Designing a helical minibinder for a Burkholderiales response regulator

This site on a response regulator from Burkholderiales mixes nonpolar side chains with acidic ones on a largely helical surface. Covering the nonpolar groups is favorable, but stripping water from the neighboring carboxylates costs energy. All structures here are computed, and each outcome is a predicted shift in binding rather than a measurement.

Target sequence: MSVKAFVVEDNAAIREGLCEALWEMAGIETAGVAASEKAAVAWLTDEANDWDIAIVDLILEPGGSGFGVLHALRNRLPGRRMVVLTGLASADVRAKCEALGSDGVFDKAIETEALMDYCRSLAEGHAPGPAPASDPA

Starting binder: MSRRELKRIAKRIFKNLYREWRRERRRRTGSDEYSEEDLREFSRILFRVARRIRNPELKRHLYLLILRIFGAEDFKEAIERLMKSD

Here is the predicted structure of the unmutated complex.
């Protein structure tokens, strides 16, 4: 069974590039995308939609944020993963994301490779732990 | 080839494509000015180039570089920093 991803990112070029990278580097099909909190929550909570991992940017268009997406999905089906990819991955932000039920936080500047490794492990049937992401060197 | 060498090659590819994109825009428009939307178009060119790279490790490093640069809050500044590096 292939793993299906959902990407929440308001920059269209990065959104498209993340989908390509997920496929090329991790073998993960992207089932959907959203540019806003509202669209992401609507899609991810719709029972007709099948997904295994959501990759969420915290900084979205005005009037919404990735924190709201995490909160809305905190009581999701077992096995569904919510991970954050953000340029604002401070210790306080990581703690807030964990409190809102994220399975991991990845810094866009230094941890995008780690995100792809996490996704590849998920796709290969390994169950990466929900351990918080740290700041690797 | 080492990871450091592959990162250097990926950086060189990015820089060369950026210089060529800037030259072509200048030729076409008569100006060195470009918008945020113009840079988003450039990012699409970069991803198309990366997809066609046959060496899987080089492809990986170029994808990661593009995502890092264009994921920054001020990606114009991030590009300018990249162009001054090395």
């Amino acid at each position: 069974m292939s793993v299906k991803a959902f990407v929440v990112e308001d920059n269209a070029a990065i959104r498209e590039g993340l989908c390509e990278a997920l496929w090329e580097m991790a073998g993960i099909e992207t089932a959907g995308v959203a540019a806003s909190e509202k669209a992401a929550v609507a899609w991810l909570t719709d029972e007709a939609n099948d997904w295994d991992i959501a990759i969420v940017d915290l900084i979205l268009e005005p009037g919404g944020s990735g924190f709201g997406v995490l909160h809305a999905l905190r009581n999701r089906l077992p096995g569904r993963r919510m991970v954050v990819l953000t340029g604002l991955a401070s210790a306080d932000v990581r703690a807030k994301c964990e409190a809102l039920g994220s399975d991991g936080v990845f810094d866009k500047a230094i941890e995008t490779e780690a995100l792809m490794d996490y996704c590849r492990s998920l796709a290969e049937g390994h169950a990466p732990g929900p351990a918080p992401a740290s700041d690797p060197a | 080839m080492s990871r450091r060498e592959l990162k250097r090659i990926a950086k060189r590819i990015f820089k060369n494509l950026y210089r060529e994109w800037r030259r072509e825009r200048r030729r076409r428009t008569g100006s060195d000015e470009y918008s945020e939307e113009d840079l988003r178009e450039f990012s699409r060119i970069l991803f198309r180039v990366a997809r066609r790279i046959r060496n899987p490790e080089l492809k990986r490093h170029l994808y990661l570089l593009i995502l890092r640069i264009f994921g920054a809050e001020d990606f114009k500044e991030a590009i300018e920093r990249l162009m001054k590096s090395d």

Initially, the binder's third helix lays L64, L67 and F70 across target I14, L18, M25 and T112. Binder R44, R51 and K59 form salt bridges with target E16, E20 and E24, respectively, while binder R3 and R60 share target E113. Each trial mutates the working design, the best binder so far, and is ranked against it.

Trial 1. With L64N and L67Y, the binder ranks far lower. The leucines lie against target L18, M25, T112 and E113, and the variant has no reliable bound position. Burying a polar amide, crowding in a ring, or both could be responsible.

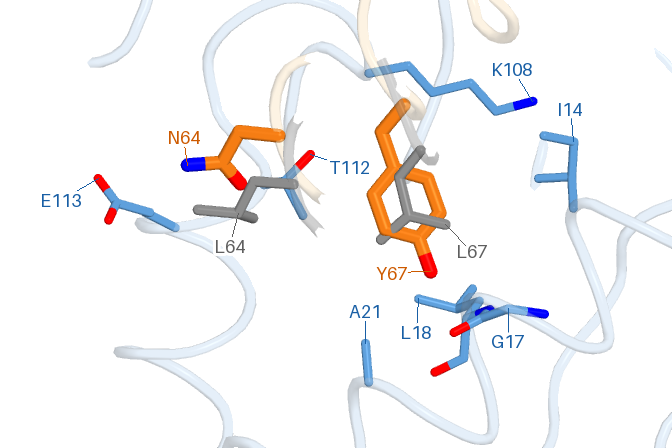
L64N and L67Y near target L18, T112 and E113, with old side chains gray, new ones orange and target residues blue. These views use one predicted model apiece and draw its polar contacts as dashes; the discussion ignores those that don't recur across predictions.

Trial 2. Y63K alone ranks lower. The third-helix tyrosine rests against target E20 and E24, whereas lysine leaves the docking uncertain. Although a positive charge seems suited to these acids, the ring's broad surface probably matters more.

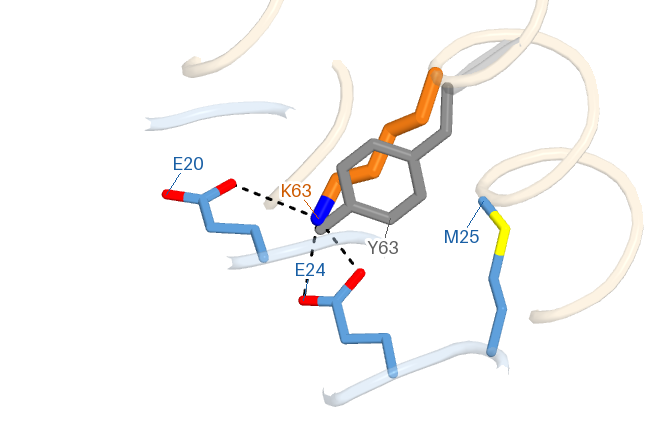
Y63K beside target E20, E24 and M25.

Trial 3. Pairing R44D with L67I lowers the rank, and no dependable complex emerges. Aspartate puts a negative charge where the second helix pairs with target E16. Isoleucine branches closer to the backbone than leucine and may fit target L18 and T112 less well.

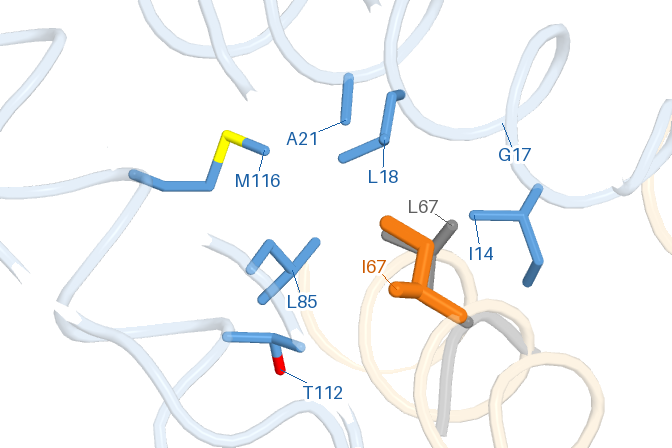
L67I among target G17, L18, A21 and T112.

Trial 4. R60L and L64Y together rank lower. Both original residues touch target M25 from the third helix, and the arginine pairs with target E113. The new contacts are uncertain, but leucine cannot make that salt bridge, and tyrosine may be too bulky.

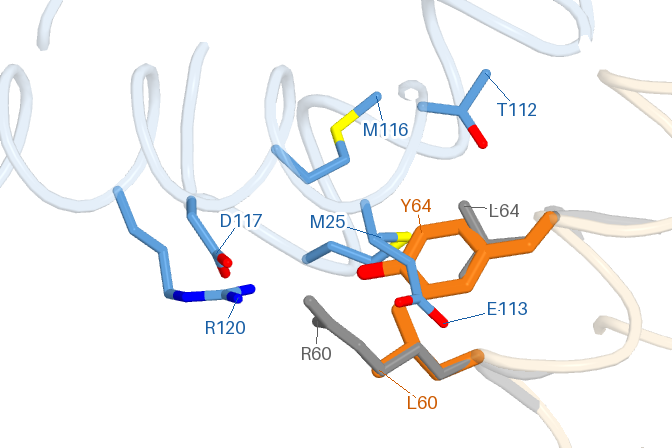
R60L and L64Y near target M25, T112 and E113.

Trial 5. The combination of Y63N and R68I ranks far lower, with no convincing placement. It removes the ring lying on target E20 and E24 and the arginine touching target A109. Lost ring packing would agree with trial 2, though either mutation could contribute.

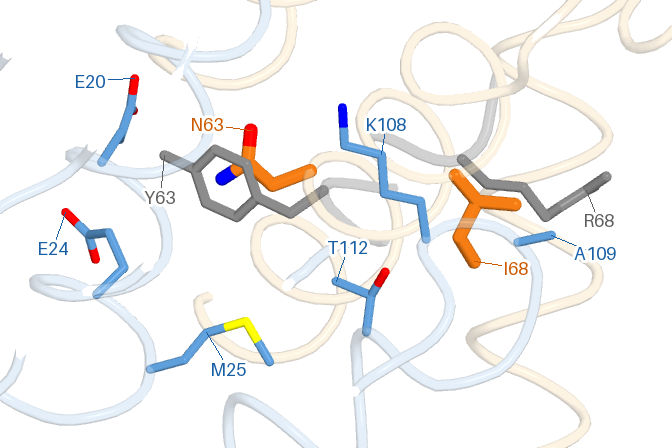
Y63N and R68I with target E20, E24 and A109.

Trial 6. R40A with R60Q ranks about level, so the working design stays. Alanine keeps a glancing contact with target A13. Glutamine still meets target M25, but the salt bridges from binder positions 60 and 3 to target E113 disappear, suggesting they are dispensable in this setting.

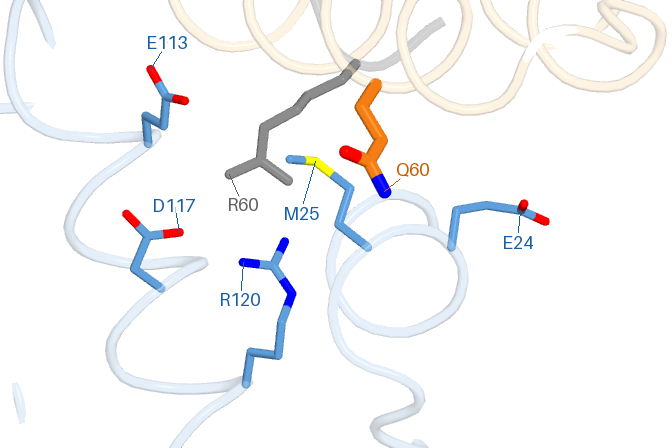
R60Q beside target M25, E113 and R120.

Trial 7. A variant carrying R51N and L64M ranks lower and cannot be placed reliably. Asparagine lacks the charge that pairs with target E20, while methionine brings a more flexible chain to target M25 and T112. Their separate costs are unknown.

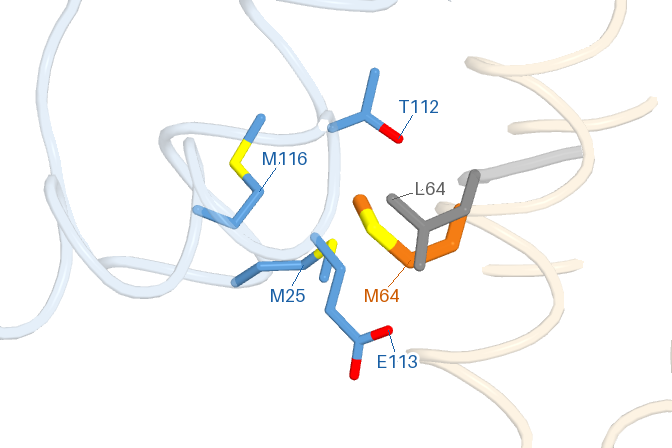
L64M near target M25, T112 and E113.

Trial 8. F47R plus L64K ranks far lower. The second-helix phenylalanine covers target G17, and the leucine sits against target M25 and T112. Neither replacement has trustworthy contacts, but burying lysine's charge in the leucine's place is a plausible penalty.

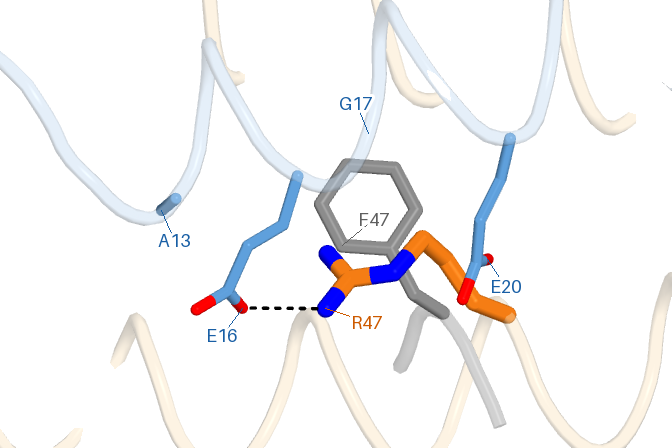
F47R near target E16, G17 and E20.

Trial 9. With F47I and K59R, the rank falls. Isoleucine replaces the flat ring over target G17, and arginine reshapes the charged partner of target E24. Both mutations preserve broad chemical character, yet the binding arrangement becomes uncertain.

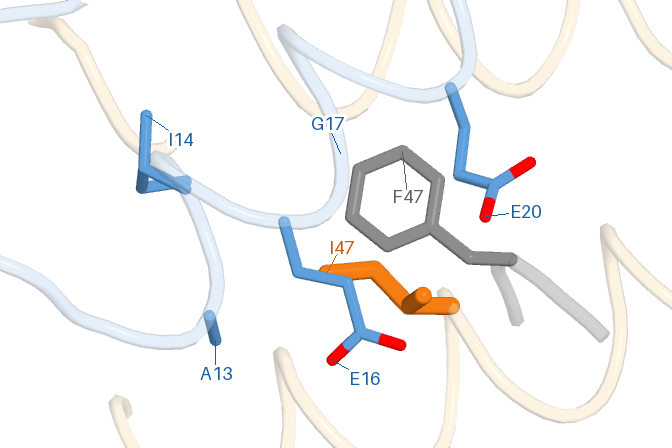
F47I beside target A13, G17 and E20.

Trial 10. L6A and E36R rank higher, and both enter the working design. These positions, in the first and second helices, make no lasting target contact before or after, so contacts do not explain the gain. A more positive binder might suit the acidic site.

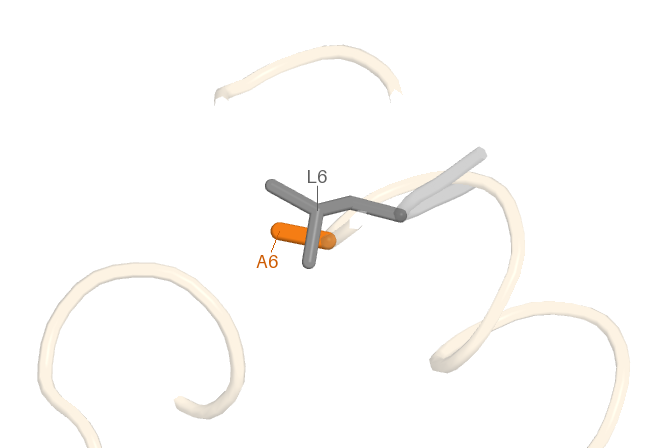
L6A, with no target residue close enough to draw.

Trial 11. Combining R44L and R51E ranks far lower, leaving no credible docking. Binder R44 now only grazes target A13, while binder R51 still pairs with target E20. Turning that attraction into repulsion is the likelier cause, although it is not isolated.

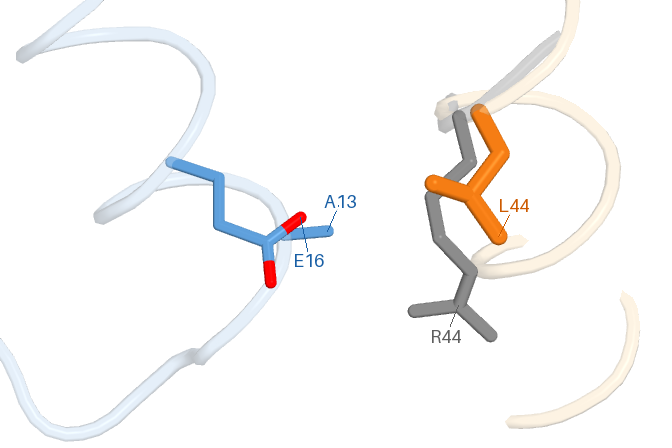
R44L, overlaid on the earlier design's pose, near target A13 and E16.

Trial 12. R40M together with F47K ranks far lower. The arginine only brushes target N11 and A13, and the phenylalanine covers target G17. Without a reliable structure for the variant, these modest contacts do not explain so large a drop.

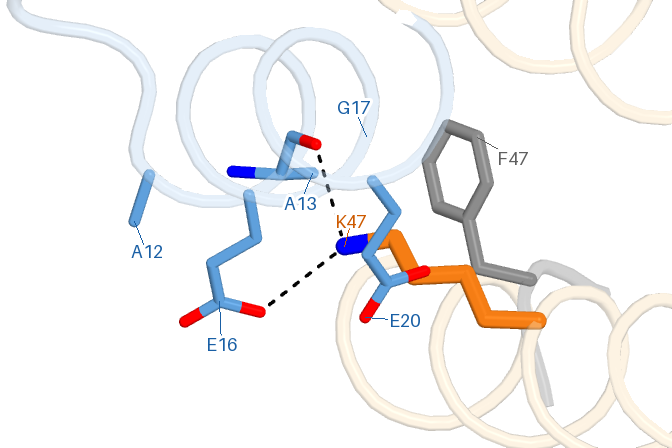
F47K near target E16, G17 and E20.

Trial 13. R40Y and L67K send the rank far lower, and the new contacts are unresolved. Binder R40 is peripheral, whereas binder L67 nestles against target L18 and T112. A lysine there would probably shed water without finding a compensating charge.

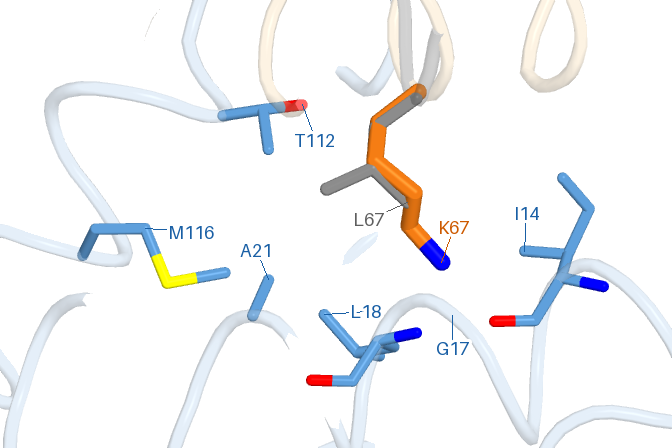
L67K, overlaid on the earlier design's pose, near target L18 and T112.

Trial 14. R60Y with G71E ranks far lower and gives no settled complex. In the working design, the arginine pairs with target E113 and D117, and the third-helix glycine lightly touches target I14 and K108. Both mutations make the binder more negative, and glutamate may also crowd the interface.

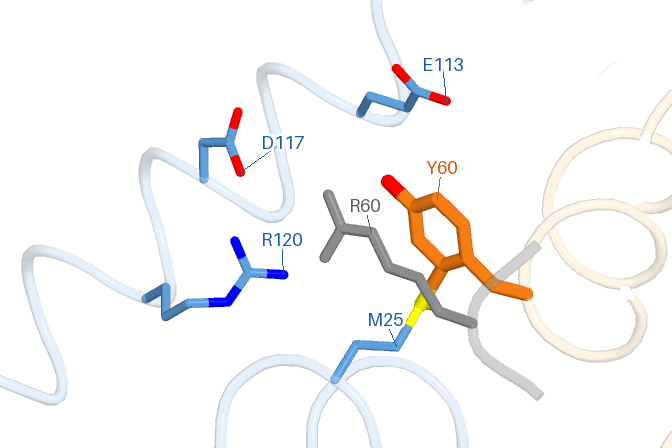
R60Y beside target M25, E113 and D117.

Trial 15. The S43F and R60H variant ranks lower. Phenylalanine finds no stable partner where serine skims target A13. Histidine keeps target M25 but loses the bridges to target E113 and D117. New packing elsewhere, on target A13 and M25, apparently fails to compensate.

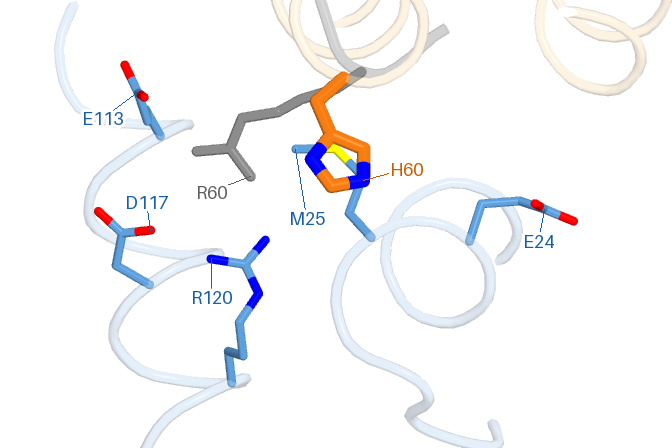
R60H near target M25, E113 and D117.

Trial 16. Introducing R60E and Y63R ranks far lower, with the binder's placement in doubt. Glutamate would face the arginine's acidic partners, target E113 and D117. The other mutation removes the ring from target E20, echoing trial 2.

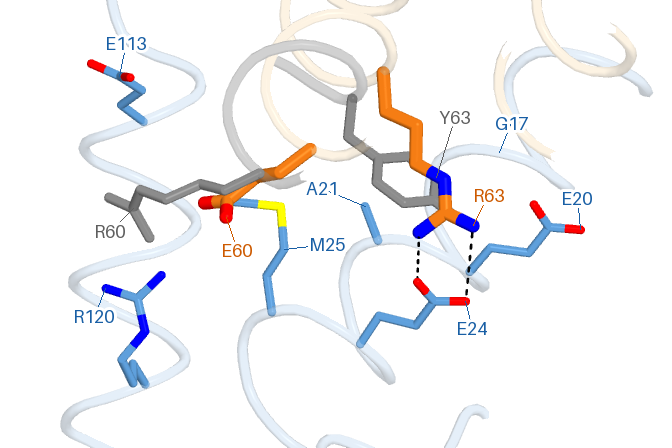
R60E and Y63R with target E20, E24, M25 and E113.

Trial 17. F47R alone ranks far higher and joins the working design. Instead of covering target G17, the new side chain forms salt bridges with target E16 and E20, which likely drives the gain. Binder R40 also engages target A12 and E16, though near the like-charged target R15, and binder F70 loses its packing against target I14. In hindsight, L64K is the likely liability in trial 8, although the background there differs.

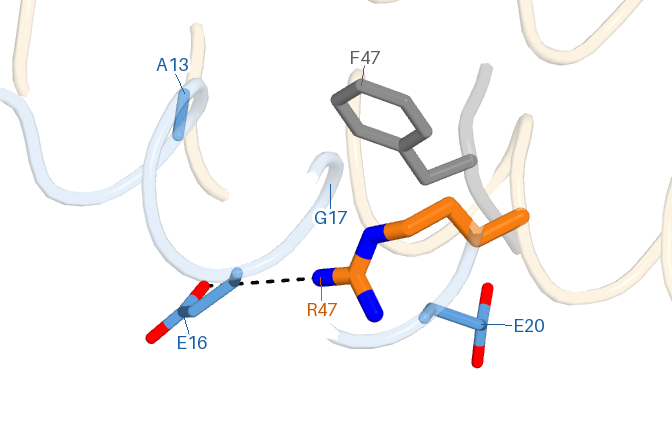
F47R beside target E16, G17 and E20.

Trial 18. S43I and Y63I together rank far lower and yield no dependable arrangement. The serine only skims target A13, but the tyrosine now hydrogen-bonds to target E20 and lies across target E20, A21, E24 and M25. Isoleucine offers neither the hydroxyl nor the flat ring, which may explain the loss.

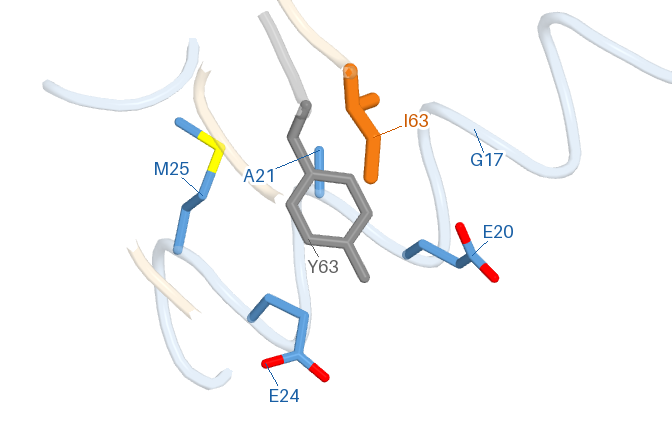
Y63I among target E20, A21, E24 and M25.

Trial 19. R22E with R40Y ranks higher, and both are kept. Position 22, in the first helix, has no lasting target contact either way. Tyrosine rests on target A12 and E16, trades arginine's salt bridge to E16 for a hydrogen bond, and removes the like charge near target R15. Binder R47 also gains packing on target E16. These contacts point to R40Y, though the mutations are not separated.

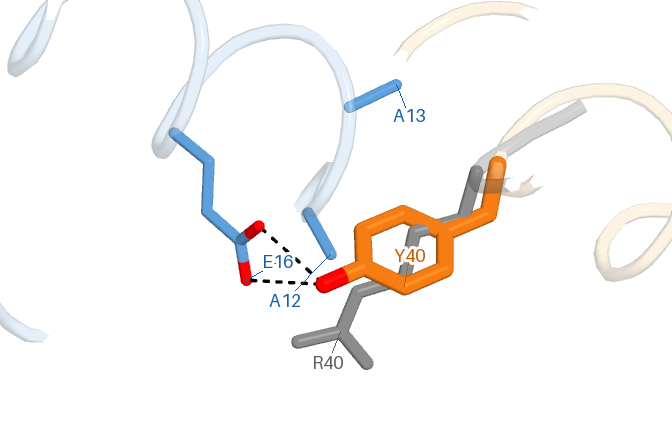
R40Y near target A12, A13 and E16.

The best design carries L6A, R22E, E36R, R40Y and F47R. It ranks far higher than the start, and its interface is predicted with confidence.

Final binder: MSRREAKRIAKRIFKNLYREWERERRRRTGSDEYSREDLYEFSRILRRVARRIRNPELKRHLYLLILRIFGAEDFKEAIERLMKSD

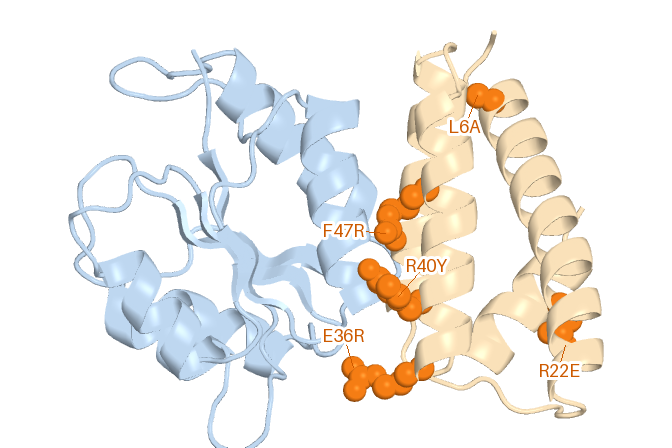
The final complex, with the target pale blue, the binder pale orange and side chains that differ from the start as orange spheres.

The predictions favor a nonpolar center bordered by partners for the target's acids. On the binder's third helix, that means leucines at 64 and 67 against target L18, M25 and T112, and tyrosine at 63 spanning target E20 to M25. On the second helix, arginine at 47, reaching target E16 and E20, has the clearest support. Tyrosine at 40 suits the edge by target A12 and E16, beside a small serine at 43. Binder R51, K59 and R60 supply positive charge to target E20, E24 and the E113 and D117 pair, respectively, although glutamine at 60 is tolerated in one early combination.

The predictions disfavor charged, polar or reshaped replacements for the central leucines, loss of the ring at binder position 63, and acidic residues at binder positions 44, 51 and 60. Most of these cautions come from paired mutations, so they are less certain for any single position.